How does a nanobody grip a mostly helical surface where oily side chains lie among charged ones? That is the problem posed by this site on 4a-hydroxytetrahydrobiopterin dehydratase from Alicyclobacillus: covering the hydrophobic groups risks cutting their polar neighbours off from water. All structures and binding effects described here come from computation, and none has been measured.

The target sequence: MDTPVIEEVLQEWLQEHRDWSRQDKRIRKRFRFKTFPESIQFVNQVAEIAEEHNHHPFIQIDFRVVTLELTSWHARGITVLDLQLADKYDALVED

The starting nanobody: QVQLQESGGGLVQAGGSLRLSCAASGSISSSNTVTWYRQAPGKQREWVATMLRGGITVYASSVEGRFTLSRDNAKNTVYLQMNSLKPEDTAVYYCNLFSGGSDYWGQGTQVTVSS

Structure prediction before any mutation:
């Protein structure tokens, strides 16, 4: 497992991904849906991606809002894998 | 549907250089993520380098300073310049493109570094 991305890389990434924010060693985004079943469907899709990569986000479900937080425990920070997975999760709701 | 073809692999002496190419049949843009992986015999596939959305490049610690990613959008090609090659860089190198919500993989190109 590789190391956390350097701070400059993380800040550049966040500029390109304005809906994601950084909290300490985690990146975080809230996904809003029109119905509760849609939010659950999204969570199931997230679960499939997480299982495929053996790398799992924190998932919080508040009715029609799903919050994802990503970090790499072994690296003690945010790695390229976290950023790649964030892009995959965004793709689930993009056009 | 995008098809990827890696090329540029071969046999090189330690300390030498190679440039790998990952050519796509469709458009590659700054909104796409391109990743190089490698796999040596009997080992698990290892992450090498990624060009993230926006053109941000990140490298595995084992290759940082020696390998450089670049892109030619007119040719829909991403390059991995590999300098100061070591025998432990010997592997099949794979290119991955994430585009339109899907992963696309090439078939790989062999890199062999002799001592």
């Amino acid at each position: 497992m590789d190391t956390p991305v350097i701070e400059e890389v993380l800040q550049e990434w966040l500029q390109e991904h304005r809906d994601w924010s950084r909290q300490d060693k985690r990146i975080r985004k809230r996904f809003r849906f029109k119905t509760f079943p849609e939010s659950i469907q999204f969570v199931n899709q997230v679960a499939e991606i997480a299982e495929e990569h053996n790398h799992h986000p924190f998932i919080q479900i508040d009715f029609r809002v799903v919050t994802l937080e990503l970090t790499s425990w072994h690296a003690r920070g945010i790695t390229v894998l976290d950023l790649q997975l964030a892009d995959k999760y965004d793709a689930l709701v993009e056009d | 549907q995008v098809q990827l073809q890696e090329s540029g692999g071969g046999l090189v002496q330690a300390g030498g250089s190679l440039r790998l190419s990952c050519a796509a049949s469709g458009s590659i843009s700054s909104s796409n993520t391109v990743t190089w992986y490698r796999q040596a015999p009997g080992k698990q596939r290892e992450w090498v380098a990624t060009m993230l959305r926006g053109g941000i490049t990140v490298y595995a610690s084992s290759v940082e300073g020696r390998f450089t990613l670049s892109r030619d959008n007119a040719k829909n090609t991403v390059y991995l310049q590999m300098n100061s090659l070591k025998p432990e860089d010997t592997a099949v190198y794979y290119c991955n493109l994430f585009s339109g919500g899907s992963d696309y993989w090439g078939q790989g190109t062999q890199v062999t570094v002799s001592s």

Residues are numbered sequentially along each chain, without an antibody numbering scheme. Every change is in the binder and is made on the baseline, the best design up to that point.

What does G101L do in CDR3? Prediction: it is damaging. The binder's glycine only grazes target A91, while leucine rests against target L92. Elsewhere, binder L52 gains contact with target Q84 and binder I56 loses target V9. These shifts do not clearly explain the setback, and the starting design remains the baseline.

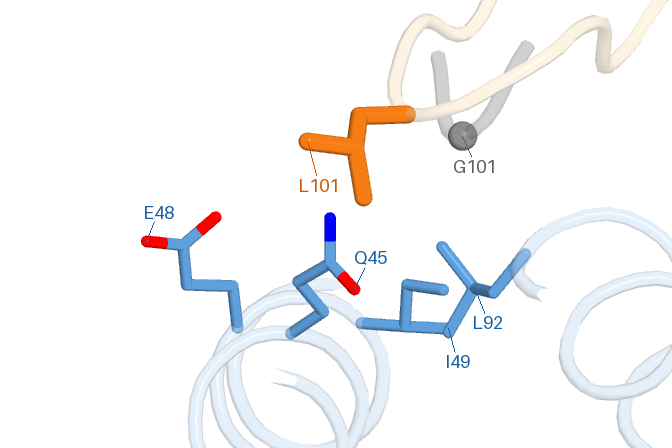
G101L near target Q45, E48, I49 and L92, with the old binder overlaid on the new pose, the old side chain gray, the new one orange and target residues blue. These views use one predicted model apiece and draw its polar contacts as dashes; the text goes by what most predictions agree on, which may be fewer bonds.

How does T35S in CDR1 fare alongside R53I, I56P and V58I in CDR2? Prediction: the set is severely damaging. No reliable complex emerges. In the baseline, binder T35 hydrogen bonds to target Q84, R53 forms a salt bridge with target E94, I56 covers target V9, E12 and W13, and V58 meets target V80. Losing the charge or constraining the loop with proline could hurt, but no single change can be blamed.

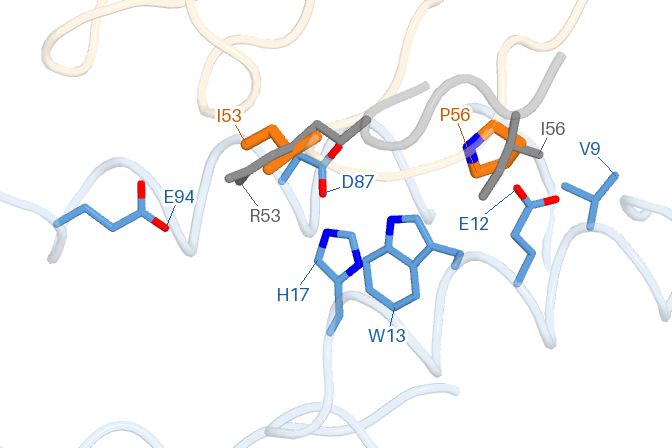
R53I and I56P with target V9, E12, W13, H17, D87 and E94.

What follows from T33L in CDR1? Prediction: leucine is advantageous. Threonine's hydrogen bond to target D87 gives way to broader contact with target Q84, D87 and K88. Polar side chains have carbon stems, and leucine plausibly benefits from covering them. The backbone of binder R53 now hydrogen bonds to D87, although binder T50 loses its bond to Q84. T33L joins the baseline.

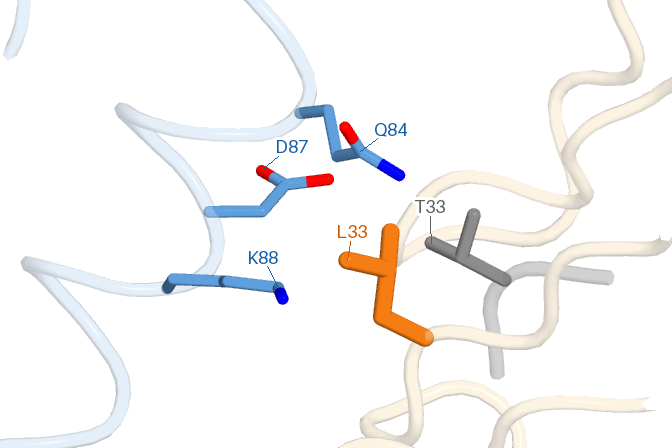
T33L with target Q84, D87 and K88.

What about T50W, L52W and R53I in CDR2, with F98Q in CDR3? Prediction: together they do heavy damage. The variant cannot be placed on the target with confidence. Binder T50 has only brushed target M1 and Q84, but L52 sits against target W13, L83 and Q84, so the tryptophans may crowd this region. The variant also gives up R53's salt bridge and the aromatic ring that F98 lays against target I49, K88 and A91. These effects cannot be separated.

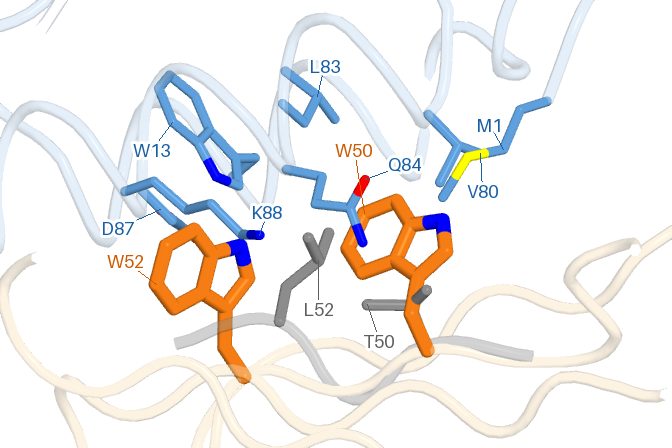
L52W and T50W overlaid on the earlier pose, near target M1, W13, V80, L83, Q84, D87 and K88.

How does the site respond to V58T in CDR2? Prediction: the change is tolerated, with little difference either way. Threonine has nearly the shape of valine and keeps the contact with target V80, suggesting there is room for a hydroxyl here. Binder T50 regains its hydrogen bond to target Q84, while binder L33 loses touch with target D87. The baseline keeps valine.

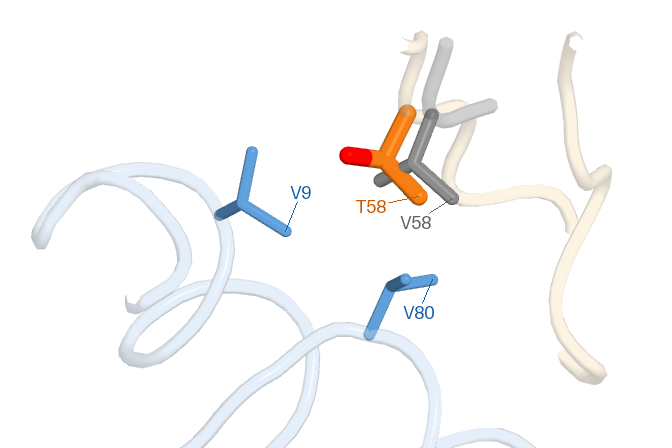
V58T with target V9 and V80.

What happens with L52Y in CDR2? Prediction: tyrosine is strongly damaging. Leucine nestles among target W13, L83 and Q84, whereas the variant yields no dependable binding arrangement. A rigid ring tipped with a hydroxyl probably fits this largely hydrophobic spot poorly, so leucine stays.

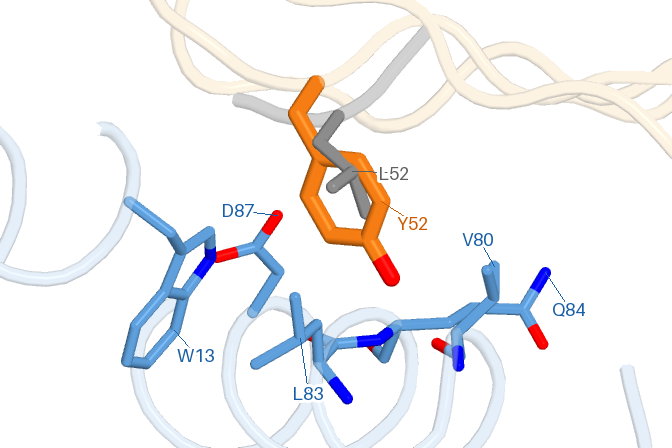
L52Y overlaid on the earlier pose, near target W13, V80, L83, Q84 and D87.

What is the effect of S31R in CDR1? Prediction: arginine proves advantageous. Serine makes no consistent contact, but the long, positive side chain reaches target E94 and forms a salt bridge. That glutamate already pairs with binder R53, which now also touches target A91. The added charge pairing is a likely source of the gain, and S31R is carried forward.

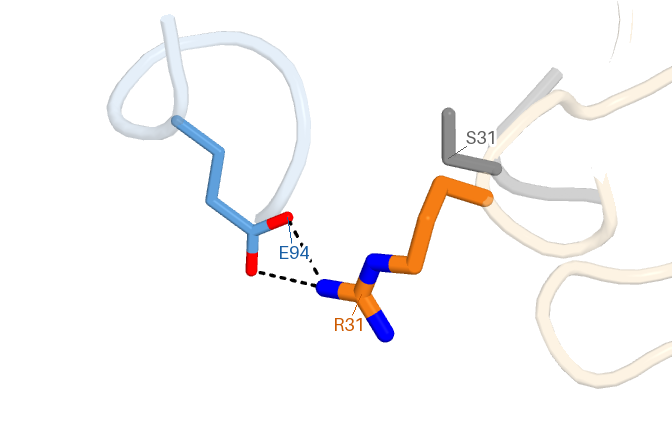
S31R with target E94.

What does D103E do in CDR3? Prediction: the longer acid is damaging. Both versions form a salt bridge with target K88, and both lie near the like charge of target E52. Binder T50 picks up a hydrogen bond to target Q84 and binder L33 loses target D87, but the contacts offer no clear cause. The baseline retains aspartate.

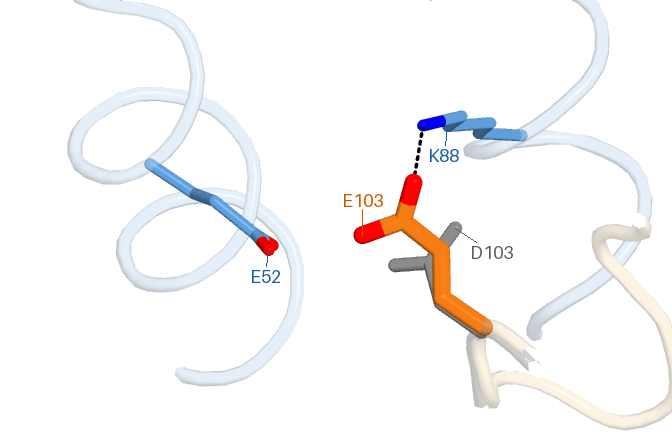
D103E with target E52 and K88.

How does F98G in CDR3 turn out? Prediction: the damage is large. Phenylalanine spans target I49, K88 and A91, while glycine keeps only a faint touch on K88. Binder R53 also loses target A91, and binder I56 loses target E16. Removing the ring probably leaves a gap and may loosen the loop, so F98 is kept.

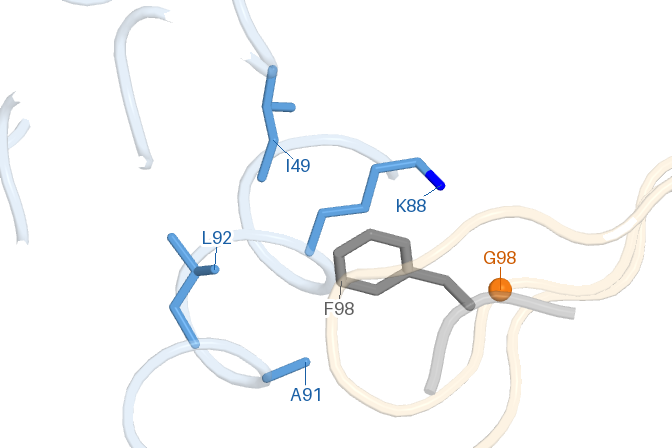
F98G with target I49, K88, A91 and L92.

What comes of S30D in CDR1 combined with G101L, S102K and D103E in CDR3? Prediction: the combination is advantageous. Binder L101 lies against both A91 and L92 of the target. Binder E103 adds a hydrogen bond to target H53 and keeps its salt bridge to K88, though it remains near E52. Binder positions 30 and 102 make no lasting contact before or after. Elsewhere, binder T50 hydrogen bonds to target Q84, and binder R53 to the backbone of target D87.

G101L and D103E are each unfavorable alone in earlier baselines, so their surroundings seem to matter. This variant cannot assign credit, and all four changes enter the baseline.

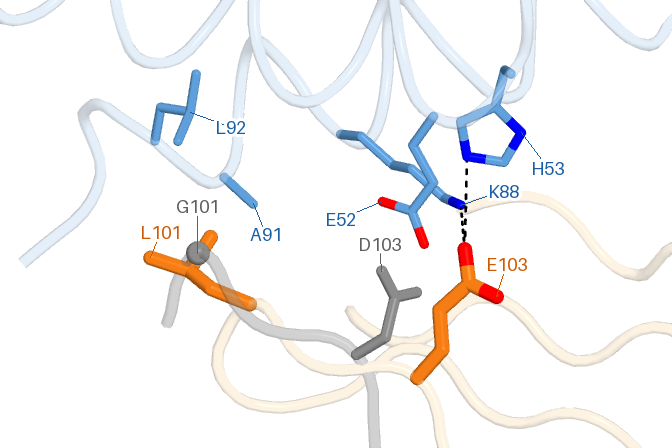
D103E and G101L with target E52, H53, K88, A91 and L92.

What if S29T, R31L and L33I in CDR1 accompany L101G in CDR3? Prediction: this group is very damaging. Binder position 31 loses its salt bridge to target E94, and position 101 keeps only a glancing contact with target L92. Isoleucine at 33 touches target D87 and K88 in place of Q84 and D87, while position 29 still has no regular partner. Several losses may add up, and the baseline stands.

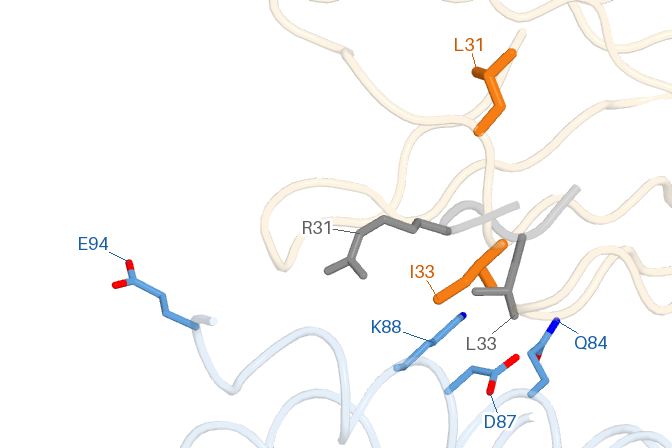
L33I and R31L with target Q84, D87, K88 and E94.

Where does I56V in CDR2 leave the design? Prediction: valine is tolerated, leaving it about level. The shorter side chain loses target E16 but still covers target E12 and W13, which suggests that isoleucine's extra reach adds little. Binder L33 also regains target K88. With no clear gain, isoleucine stays.

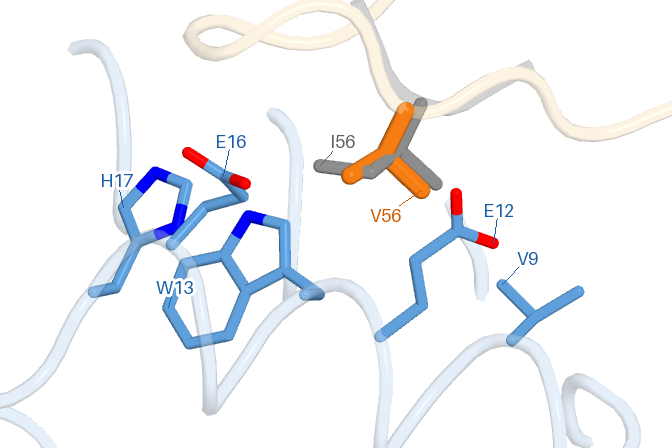
I56V with target V9, E12, W13, E16 and H17.

How do R31S and L33T in CDR1 fare with L101G and E103V in CDR3? Prediction: they are severely damaging as a set. No trustworthy complex is obtained. The changes remove the side chains that form salt bridges to target E94 and K88, along with the leucines covering target Q84, D87, A91 and L92. Positions 31, 33 and 101 merely return to their starting residues, but the share of each change is unknown.

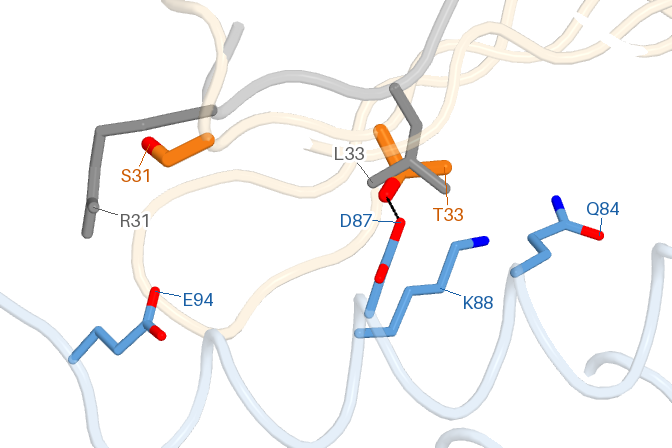
L33T and R31S with target Q84, D87, K88 and E94.

What does L52T do in CDR2? Prediction: threonine is highly damaging. The variant finds no convincing position on the target. Threonine is shorter and more polar than leucine and probably cannot fill the space by target W13, L83 and Q84. Taken with the tyrosine result, this suggests a need for both the right shape and a nonpolar surface, and L52 remains.

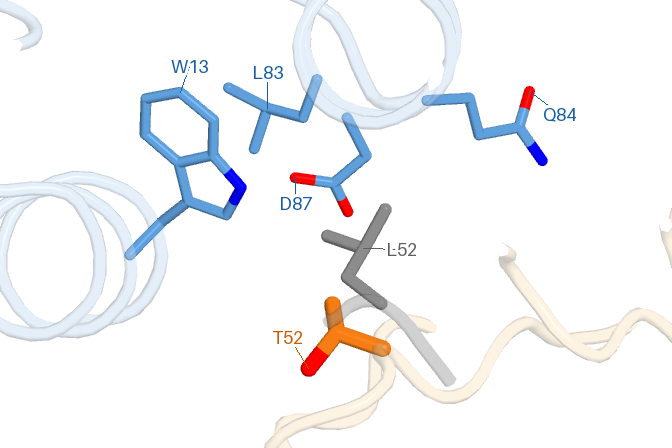
L52T overlaid on the earlier pose, near target W13, L83, Q84 and D87.

What does L101G in CDR3 do on its own? Prediction: the reversal is damaging. Contact with target A91 and L92 shrinks to a light touch on L92, and binder R53 loses its hydrogen bond to the backbone of target D87. This isolates a benefit from leucine in the present baseline, which keeps it. In the starting design, where it hurts, leucine reaches L92 without A91, so its value may depend on how the loop presents it.

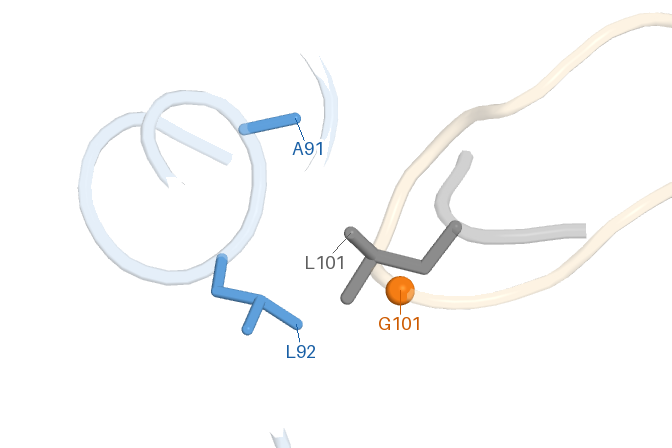
L101G with target A91 and L92.

How does the interface take L33R in CDR1? Prediction: arginine does major damage. Leucine rests on target Q84 and D87, and the variant has no credible bound structure. Although the acidic D87 might seem a natural partner, target K88 is next door, and a long, charged side chain may be hard to accommodate here. The baseline is unchanged.

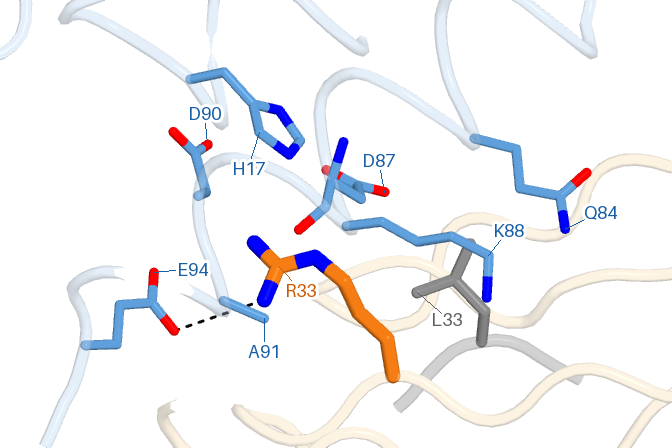
L33R with target H17, Q84, D87, K88, D90, A91 and E94.

What is the result of L101M in CDR3? Prediction: methionine is damaging. It keeps leucine's contact with target L92 but loses A91. Both side chains are hydrophobic, so leucine's branched shape may be what lets it cover the pair in this baseline. Leucine is retained.

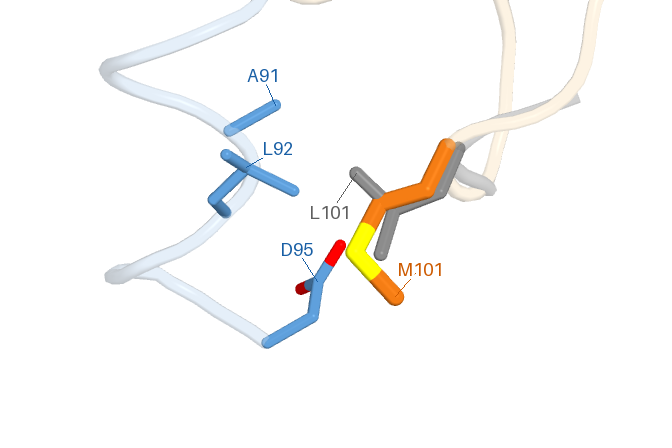
L101M with target A91, L92 and D95.

The best design overall carries S30D, S31R, T33L, G101L, S102K and D103E. It is predicted to be far better than the starting nanobody, with a confidently modelled interface.

Its sequence: QVQLQESGGGLVQAGGSLRLSCAASGSISDRNLVTWYRQAPGKQREWVATMLRGGITVYASSVEGRFTLSRDNAKNTVYLQMNSLKPEDTAVYYCNLFSGLKEYWGQGTQVTVSS

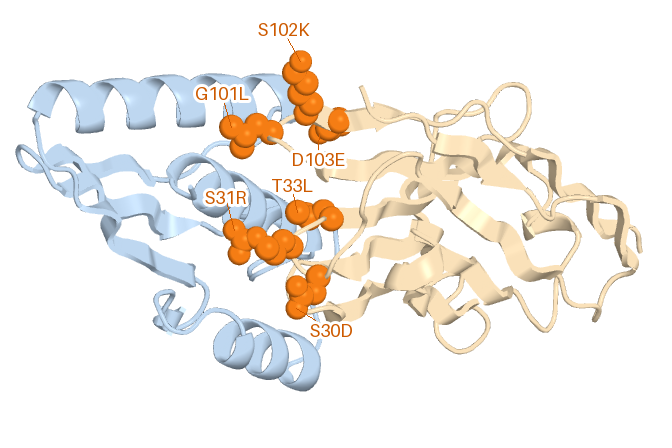
The final complex, with the target pale blue, the binder pale orange and side chains that differ from the start shown as orange spheres.

The predictions favor a well-fitted hydrophobic centre: binder L52 against target W13, L83 and Q84, L33 over target Q84 and D87, and the ring of F98 on target K88 and A91. Leucine at binder position 101 helps in the final setting, where it covers both target A91 and L92. There is more latitude at binder position 56, where isoleucine or valine covers target W13, and at 58, where valine or threonine joins framework W47 against target V80.

Around that centre, the models favor arginine at binder position 31, joining R53 in pairing with target E94. They also retain a hydrogen bond from binder T50 to target Q84 and an acid at binder position 103 facing target K88, with glutamate supported only as part of a combination. The predictions argue against tyrosine or threonine at binder position 52, arginine at 33, glycine at 98, and glycine or methionine at 101 in the final loop.